Side-chain replacements in a minibinder against a sigma factor

The binder covers a helical surface on a sigma factor from Lysinibacillus parviboronicapiens, where aromatic and aliphatic side chains lie beside a run of acidic ones. It is a 90-residue minibinder that meets this surface with its helices 2 and 4.

Target sequence, possibly a single domain: MELETIYITYMNDIYRYLYSLTKNHTLAEDLLQDAFTKAHITLLGQEIQDIKPWLFKVAYYTYIDSTRNLVVRVYTHRFIKWCIITTTH

Starting binder: MIEEIRREIEEAYEELRRRGGPDPESYFEPARKFRRRIKELPDEDAKELMREFKRRTAELEAREESPEEIFFWELLYHVAFGIVVFRKKR

A model of the two together, with the target as the first chain:
Amino acid sequence: MELETIYITYMNDIYRYLYSLTKNHTLAEDLLQDAFTKAHITLLGQEIQDIKPWLFKVAYYTYIDSTRNLVVRVYTHRFIKWCIITTTH
Amino acid sequence: MIEEIRREIEEAYEELRRRGGPDPESYFEPARKFRRRIKELPDEDAKELMREFKRRTAELEAREESPEEIFFWELLYHVAFGIVVFRKKR
Repeated sequence: MELETIYITYMNDIYRYLYSLTKNHTLAEDLLQDAFTKAHITLLGQEIQDIKPWLFKVAYYTYIDSTRNLVVRVYTHRFIKWCIITTTH
Repeated sequence: MIEEIRREIEEAYEELRRRGGPDPESYFEPARKFRRRIKELPDEDAKELMREFKRRTAELEAREESPEEIFFWELLYHVAFGIVVFRKKR
């Protein structure tokens, strides 16, 4: 499934979820776009069988990362490991 | 406008190269920076950039350039696509 199609299919669901966490339209949009940037990087190196729950997980960790910017260093590295595969070619 | 942003992208890619290879953060933060720049543009300018990024990606693929450079331009295409589509749906 092409990333453009995945975005069009799920963007409203993911946006509504992020809005429920943030109560902020602008922040929810920013997190949506961040989450799909991370999804793009992952999907270059892997196939994801169950895309919808995975996208919600990516969105959640994107939100968590955003809440830690000012106070703590980034602790969640699960999204980071997927970029290493794309650089070995 | 497009040429200015294109130059900034090329400079960002050269900086990524100088760091000795990508780590996950090397692509994400430049993409976020350019997303903010693209969000400031009128819709027609953002669409033009989206088309330029896709064209550049195809040129690099046809010339069999470095996979890292191809990936960076492709990532920026999807960043612009996200903004353009979000504006249409919202």

All structures and effects described here are computed, and none has been confirmed by experiment. Each mutant is built on and compared with the reference, the best design so far. Residues belong to the binder unless labelled as the target's.

1. The pair p.Pro24Ala and p.Phe86Trp is predicted to be advantageous. On helix 4, Trp86 keeps phenylalanine's packing against target Tyr15, Glu29 and Leu32, trades target His25 for Met11, and hydrogen-bonds to the glutamate. An indole, with its broad ring and NH donor, plausibly suits this mixed patch. Ala24 only grazes target Ile41 but may steady helix 2. Both replacements enter the reference.

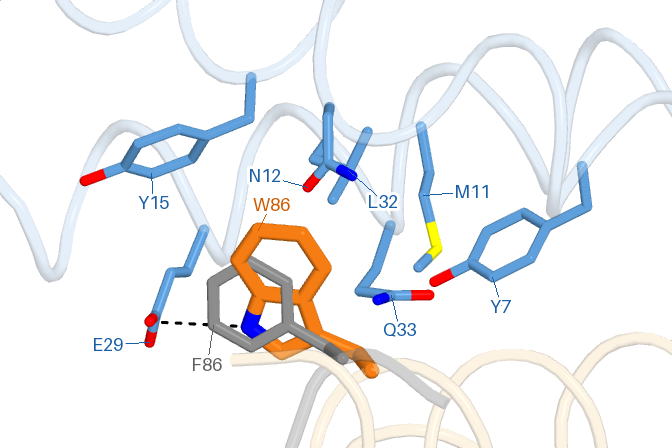
The site of p.Phe86Trp, with the old side chain gray, the new one orange, and target residues including Met11, Tyr15 and Glu29 blue. In every panel, a dashed line is a polar contact in that particular model; the text follows the consensus of the predictions, so the two can differ.

2. Combining p.Phe28Leu, p.Leu75Ala and p.Arg90Leu is predicted to be severely damaging. Phe28 on helix 2 spans target Asp34, Thr37, Lys38 and Ile41, whereas leucine reaches only the last. Ala75 on helix 4 largely gives up packing against target His40, Ile41 and Leu44, and the terminal Leu90 loses a salt bridge to target Glu29. The smaller side chains probably leave gaps.

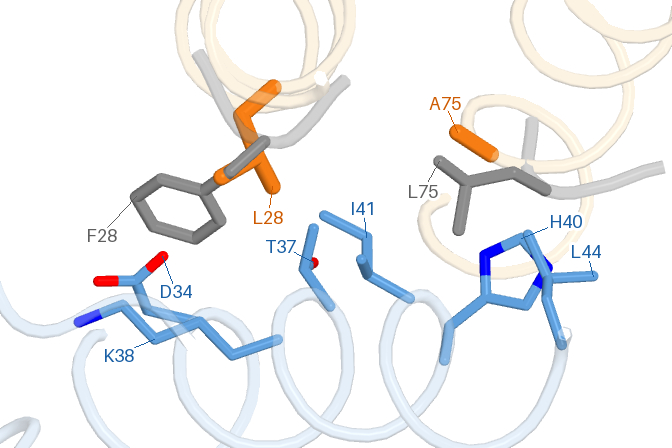
Replacements p.Phe28Leu and p.Leu75Ala beside target Asp34, Thr37, Lys38, His40 and Ile41.

3. The mutant carrying p.Glu68Ser, p.Phe71Tyr, p.His78Phe and p.Gly82Met, all on helix 4, is predicted to be advantageous. Tyr71 adds hydrogen bonds to target His40 and the backbone of target Ile41. Phe78 extends histidine's packing to target Tyr7 and Phe36, while Met82 lays a side chain, absent in glycine, against target Tyr7, Gln33 and Phe36. Ser68 makes no lasting contact. Fuller coverage of the target's rings may explain the gain, and all four are kept.

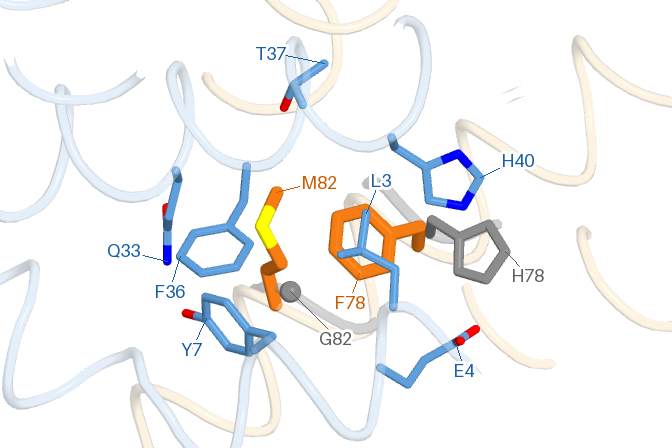
Replacements p.His78Phe and p.Gly82Met among target Tyr7, Gln33, Phe36 and His40.

4. Together, p.Phe78Ile and p.Phe81Met are predicted to be strongly damaging. Ile78 still meets target Leu3 and His40 but lets go of target Glu4, Tyr7 and Phe36. One turn along, Met81 exchanges target Ile8 for Tyr7. Both residues remain hydrophobic, which suggests that ring shape and reach matter.

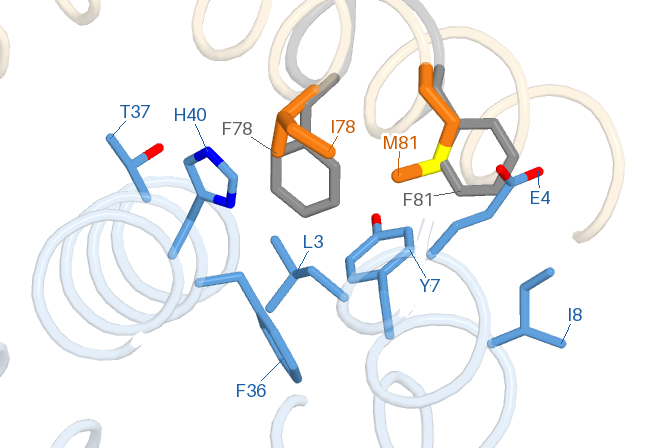
Replacements p.Phe78Ile and p.Phe81Met with target Glu4, Tyr7, Ile8 and Phe36.

5. A severely damaging effect is predicted for p.Glu25Asp, p.Leu75Gln, p.Phe78Asp and p.Phe81Leu. The binder cannot be placed reliably, so its new contacts are unknown. Polar and charged groups at positions 75 and 78, which previously packed around target His40, would probably be costly to bury.

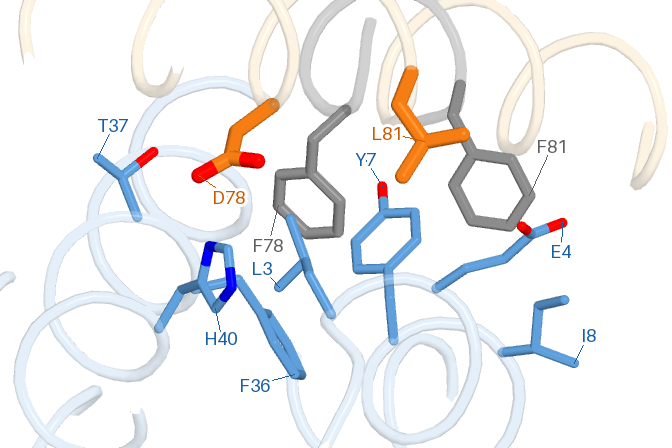
Replacements p.Phe78Asp and p.Phe81Leu with target Leu3, Glu4, Ile8 and His40.

6. The set p.Arg32Gln, p.Arg36Glu and p.Phe78Leu is predicted to be highly damaging. On helix 2, Gln32 reduces a salt bridge with target Asp34 to a hydrogen bond, and Glu36 puts a like charge beside target Asp30, formerly arginine's partner. Leu78 sheds the same contacts as isoleucine did. Repulsion and thinner packing may both contribute.

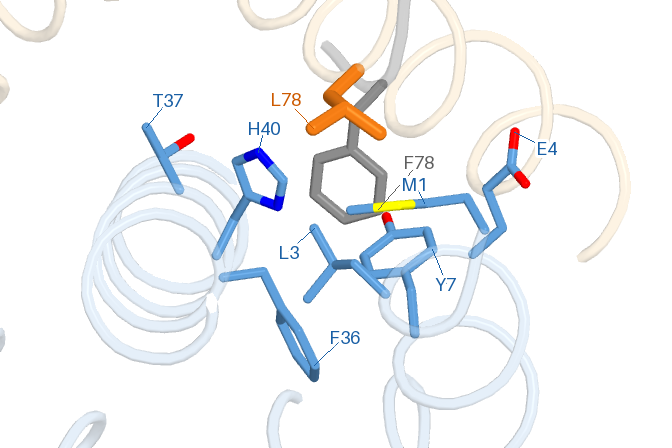
Replacement p.Phe78Leu near target Leu3, Tyr7, Phe36 and His40.

7. With p.Glu25Met, p.Phe78Ile and p.Val85Glu, the predicted effect is damaging. Met25 on helix 2 gains packing against target Ile41, and Glu85 on helix 4 adds target Ile8 to valine's contacts. Ile78 again loses target Glu4, Tyr7 and Phe36, which apparently outweighs those additions.

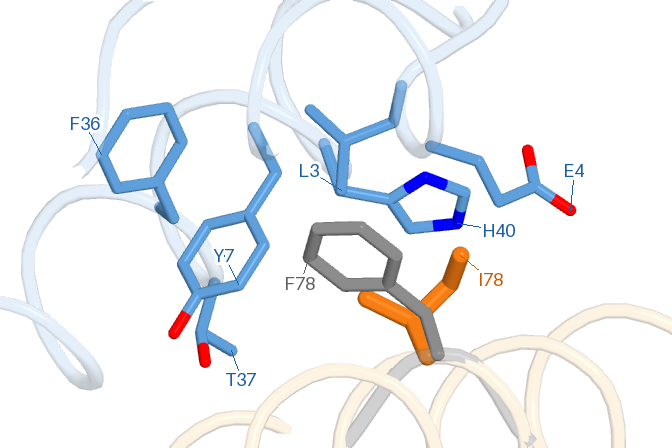
Replacement p.Phe78Ile with target Leu3, Glu4, Tyr7 and Phe36.

8. The replacements p.Tyr27Phe, p.Arg32Lys and p.Ile83Val are predicted to be tolerated, with essentially no change. Phe27 on helix 2 rests against target Ile41 as tyrosine did, Lys32 preserves the salt bridge to target Asp34, and position 83 on helix 4 still only brushes target Gln33. Conserving ring and charge seems sufficient. The reference stays as it is.

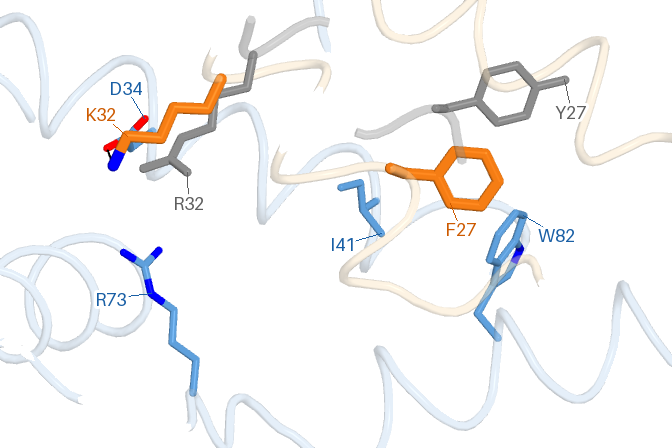
Replacements p.Arg32Lys and p.Tyr27Phe beside target Asp34 and Ile41.

9. Pairing p.Arg17Lys with p.Ile83Val is predicted to be tolerated and about neutral. Position 17 on helix 1 has no persistent contact before or after, and Val83 remains marginal. As in mutant 8, Met82 gains a backbone hydrogen bond to target Gln33 without evident benefit. Neither replacement is adopted.

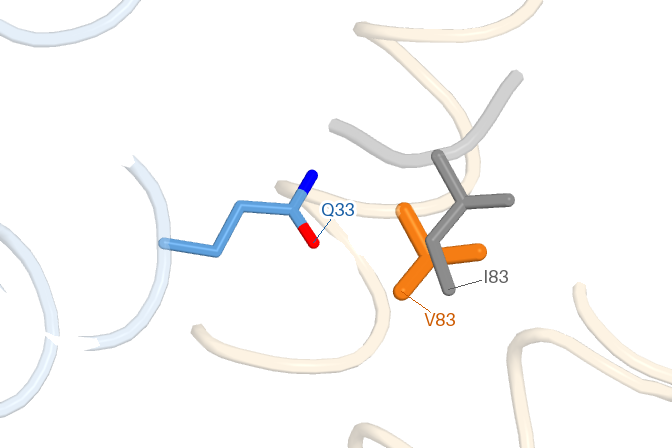
Replacement p.Ile83Val next to target Gln33.

10. For p.Glu64Gly, p.Ile83Val and p.Val85Glu, the predicted effect is advantageous. Gly64 lies in a loop without lasting target contact, and Val83 behaves as before. Glu85 keeps target Tyr7 and swaps target Met11 for Ile8, presumably packing through its methylene groups. These contacts do not clearly explain the gain. All three pass into the reference.

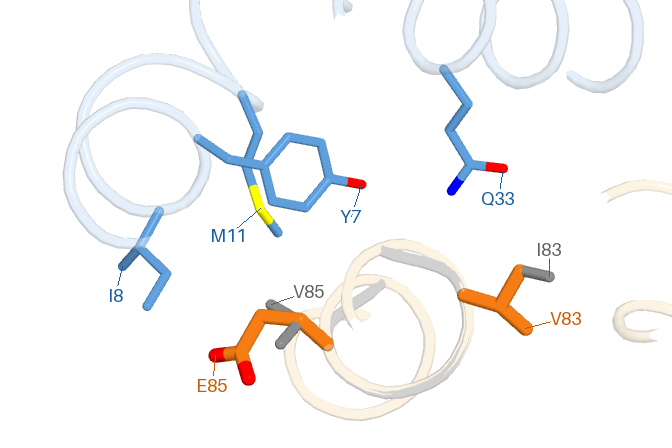
Replacements p.Val85Glu and p.Ile83Val with target Tyr7, Ile8, Met11 and Gln33.

11. Introducing p.Met82Tyr, p.Glu85Leu and p.Trp86Val is predicted to be severely damaging. No dependable model of the complex emerges. A rigid tyrosine may not fit where methionine lay among target Tyr7, Gln33 and Phe36, and valine has neither tryptophan's breadth nor its donor for target Glu29.

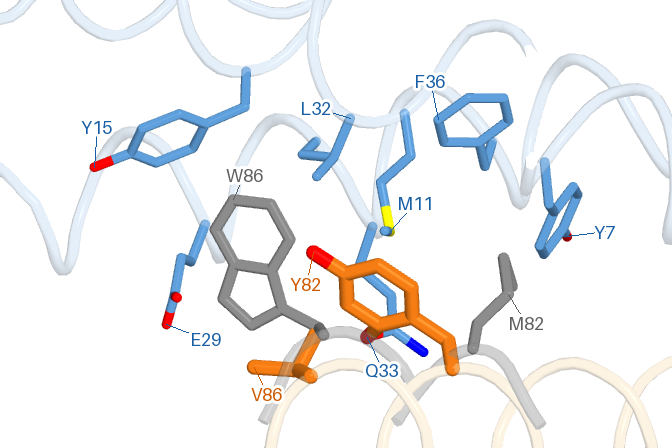
Replacements p.Met82Tyr and p.Trp86Val with target Tyr7, Tyr15, Glu29 and Phe36.

12. The combination of p.Ala24Val and p.Leu75Val is predicted to be strongly damaging. Val24 now packs against target Ile41, and Val75 retains leucine's partners, target His40 and Ile41. Nearby, however, Tyr71 loses its packing and hydrogen bonds with target His40. The beta-branched valines may shift the helices, though the direct contacts do not explain so large a drop.

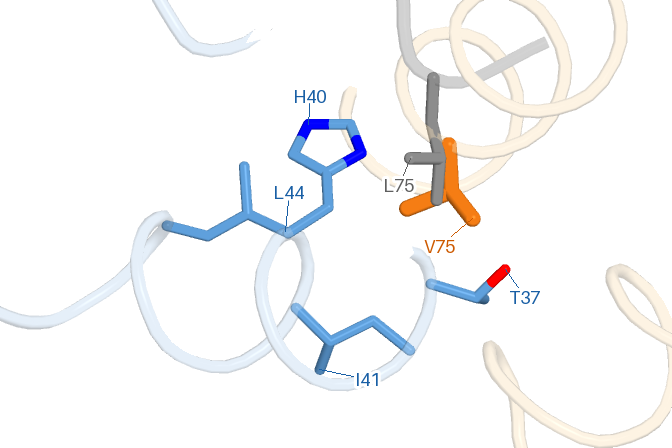
Replacement p.Leu75Val near target Thr37, His40, Ile41 and Leu44.

13. A damaging effect is predicted for p.Phe28Leu, p.Arg36Gln, p.Tyr71His and p.Lys89Arg. Leu28 keeps only target Lys38, Gln36 gives up the salt bridge to target Asp30, and His71 keeps only target Leu44. Arg89, at the end of helix 4, meets target Met11 as lysine did, so the cost probably lies among the other replacements.

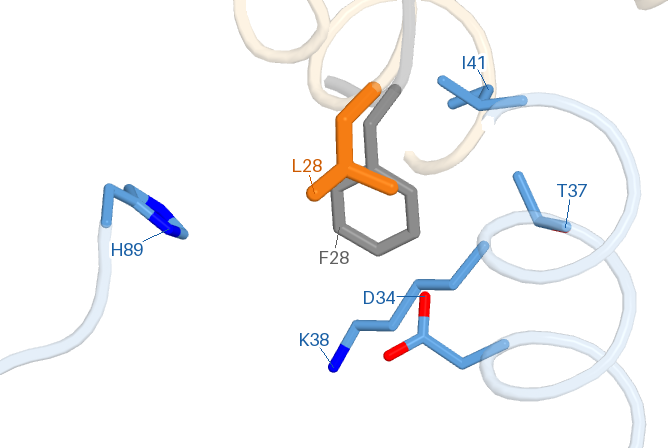
Replacement p.Phe28Leu beside target Asp34, Thr37, Lys38 and Ile41.

14. Jointly, p.Arg35Lys, p.Tyr71Leu and p.Met82Lys are predicted to be highly damaging. Lys35 on helix 2 retains salt bridges to target Asp30 and Asp34 but drops the hydrogen bond to target Gln33. Leu71 loses target His40 and Ile41. Lys82 preserves methionine's contacts and even hydrogen-bonds to target Thr37, yet burying its charge may cost more than that bond returns.

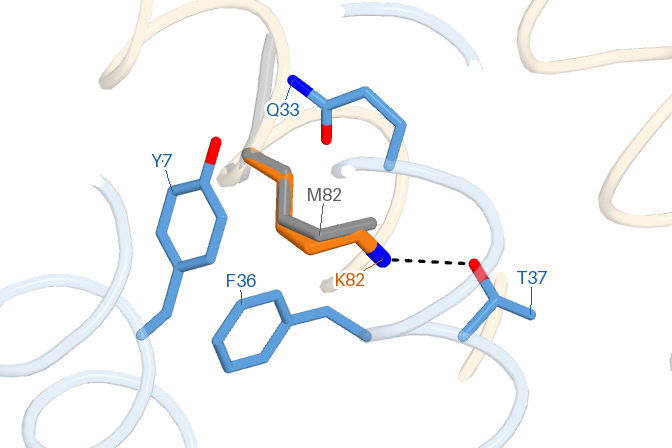
Replacement p.Met82Lys among target Tyr7, Gln33, Phe36 and Thr37.

15. The mutant with p.Leu75Ser and p.Trp86Asn is predicted to be severely damaging. Ser75 scarcely reaches target His40, and Tyr71 loses its hydrogen bonds there. Asn86 bonds to target Tyr7 and Glu29 but abandons tryptophan's packing. Small polar groups appear to be poor substitutes for hydrophobic bulk here.

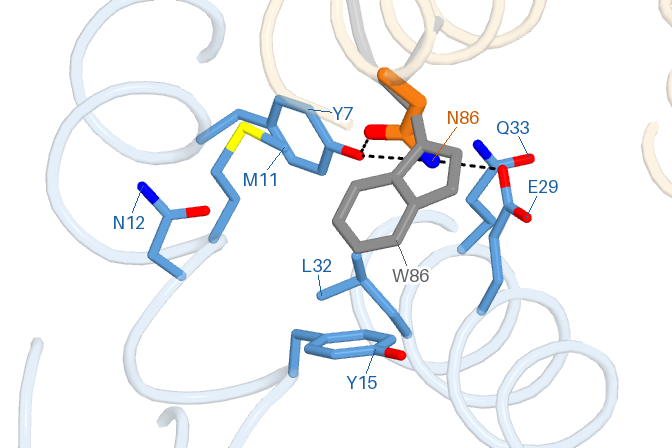
Replacement p.Trp86Asn with target Tyr7, Met11, Tyr15, Glu29 and Leu32.

16. Making p.Phe78His, p.Met82Gly and p.Lys89Met is predicted to be damaging. The first two restore starting residues, and both lose contact with target Phe36. Tyr71 also loses its hydrogen bonds to target His40, while Met89 still meets target Met11. This supports the packing explanation for mutant 3 without separating positions 78 and 82.

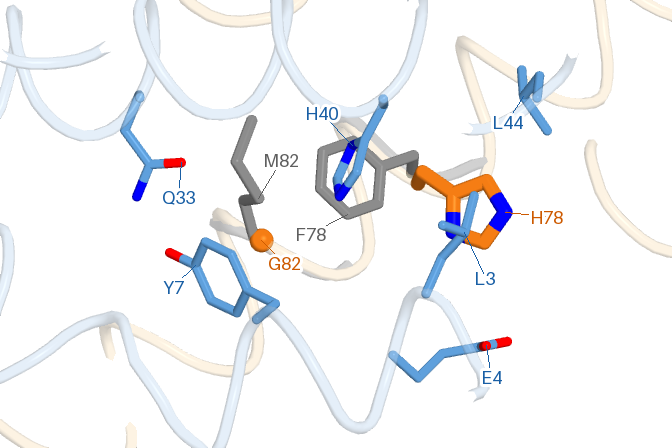
Replacements p.Phe78His and p.Met82Gly near target Glu4, Tyr7, Gln33 and His40, with the old binder overlaid on the new pose.

17. For p.Tyr27Phe, p.Phe28Met, p.Arg35Lys and p.Tyr71Gln, the predicted result is damaging. Phe27 keeps its packing and Lys35 its salt bridges, but Met28 loses target Asp34, and Gln71 holds only target Leu44. Since Phe27 was tolerated in mutant 8, the missing rings at 28 and 71 are likelier causes, although Lys35 cannot be excluded.

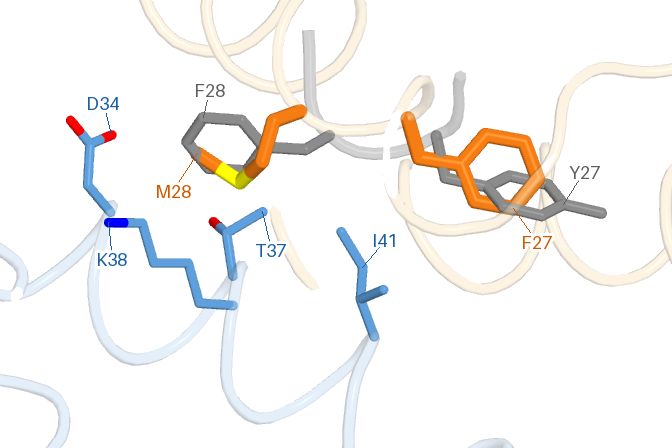
Replacements p.Phe28Met and p.Tyr27Phe beside target Asp34, Thr37, Lys38 and Ile41.

18. The set p.Lys39Ala, p.Leu75Met, p.Tyr77Ile and p.Glu85Arg is predicted to be strongly damaging. Ala39 removes a helix 2 salt bridge to target Glu29, Met75 loses target Ile41, and Ile77 drops a faint contact with target Glu4. Arg85 adds packing against target Met11 but reverses the local charge. Several modest costs may be accumulating.

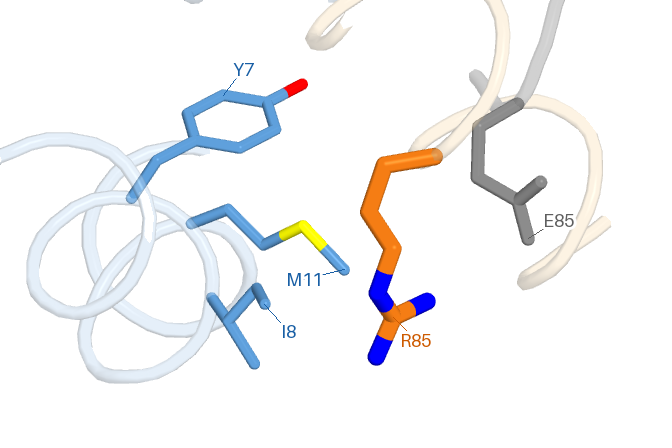
Replacement p.Glu85Arg with target Tyr7, Ile8 and Met11.

19. Together, p.Arg32Tyr and p.Phe81Ile are predicted to be severely damaging. Tyr32 spreads over target Asp34, Thr37 and Lys38 but cannot form arginine's salt bridge, and Ile81 loses target Ile8. Tyr27 and Phe28 also slip off target Ile41. The new ring's packing apparently cannot offset these losses.

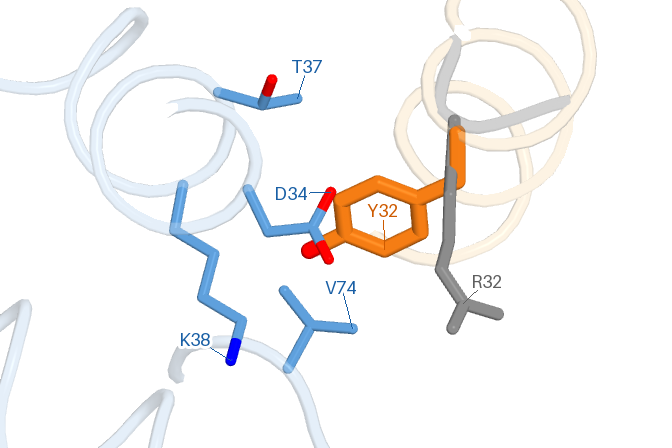
Replacement p.Arg32Tyr near target Asp34, Thr37 and Lys38, with the old binder overlaid on the new pose.

The best design overall is mutant 10, which also carries the replacements of mutants 1 and 3. It is predicted to be far better than the starting binder, and its interface is modelled with confidence.

Final binder: MIEEIRREIEEAYEELRRRGGPDAESYFEPARKFRRRIKELPDEDAKELMREFKRRTAELEARGESPSEIYFWELLYFVAFMVVEWRKKR

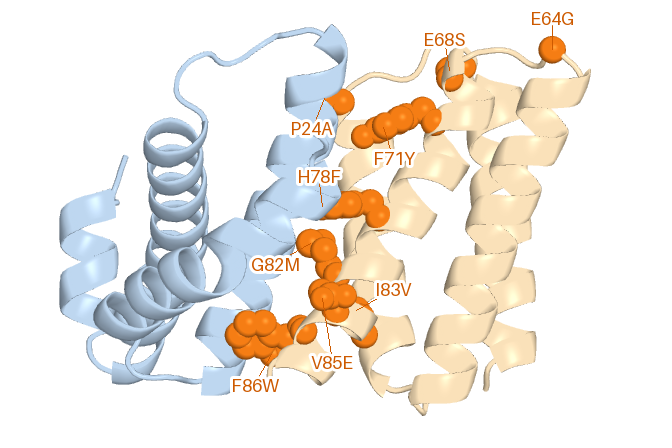
The whole final complex, with the target pale blue, the binder pale orange, and side chains that differ from the start as orange spheres.

Because replacements always came in groups, the preference at any single position is an inference. Along helix 4, the predictions favor large, mostly hydrophobic side chains. Tyr71 and Leu75 cover target His40 and Ile41, with the tyrosine adding hydrogen bonds. Phe78, Phe81 and a flexible, uncharged Met82 cover the patch around target Glu4, Tyr7, Ile8 and Phe36. Trp86 combines broad packing with a hydrogen bond to target Glu29, while Glu85 and Lys89 rest on the stretch from target Tyr7 to Met11.

On helix 2, the predictions favor a ring at 28, either tyrosine or phenylalanine at 27, and positive charges at 32, 35, 36 and 39 facing target Glu29, Asp30 and Asp34. They disfavor neutralizing or reversing those charges, shortening Leu75, placing a charge at 78 or 82, and exchanging the aromatic residues at 28, 71, 78, 81 and 86 for smaller side chains, even hydrophobic ones.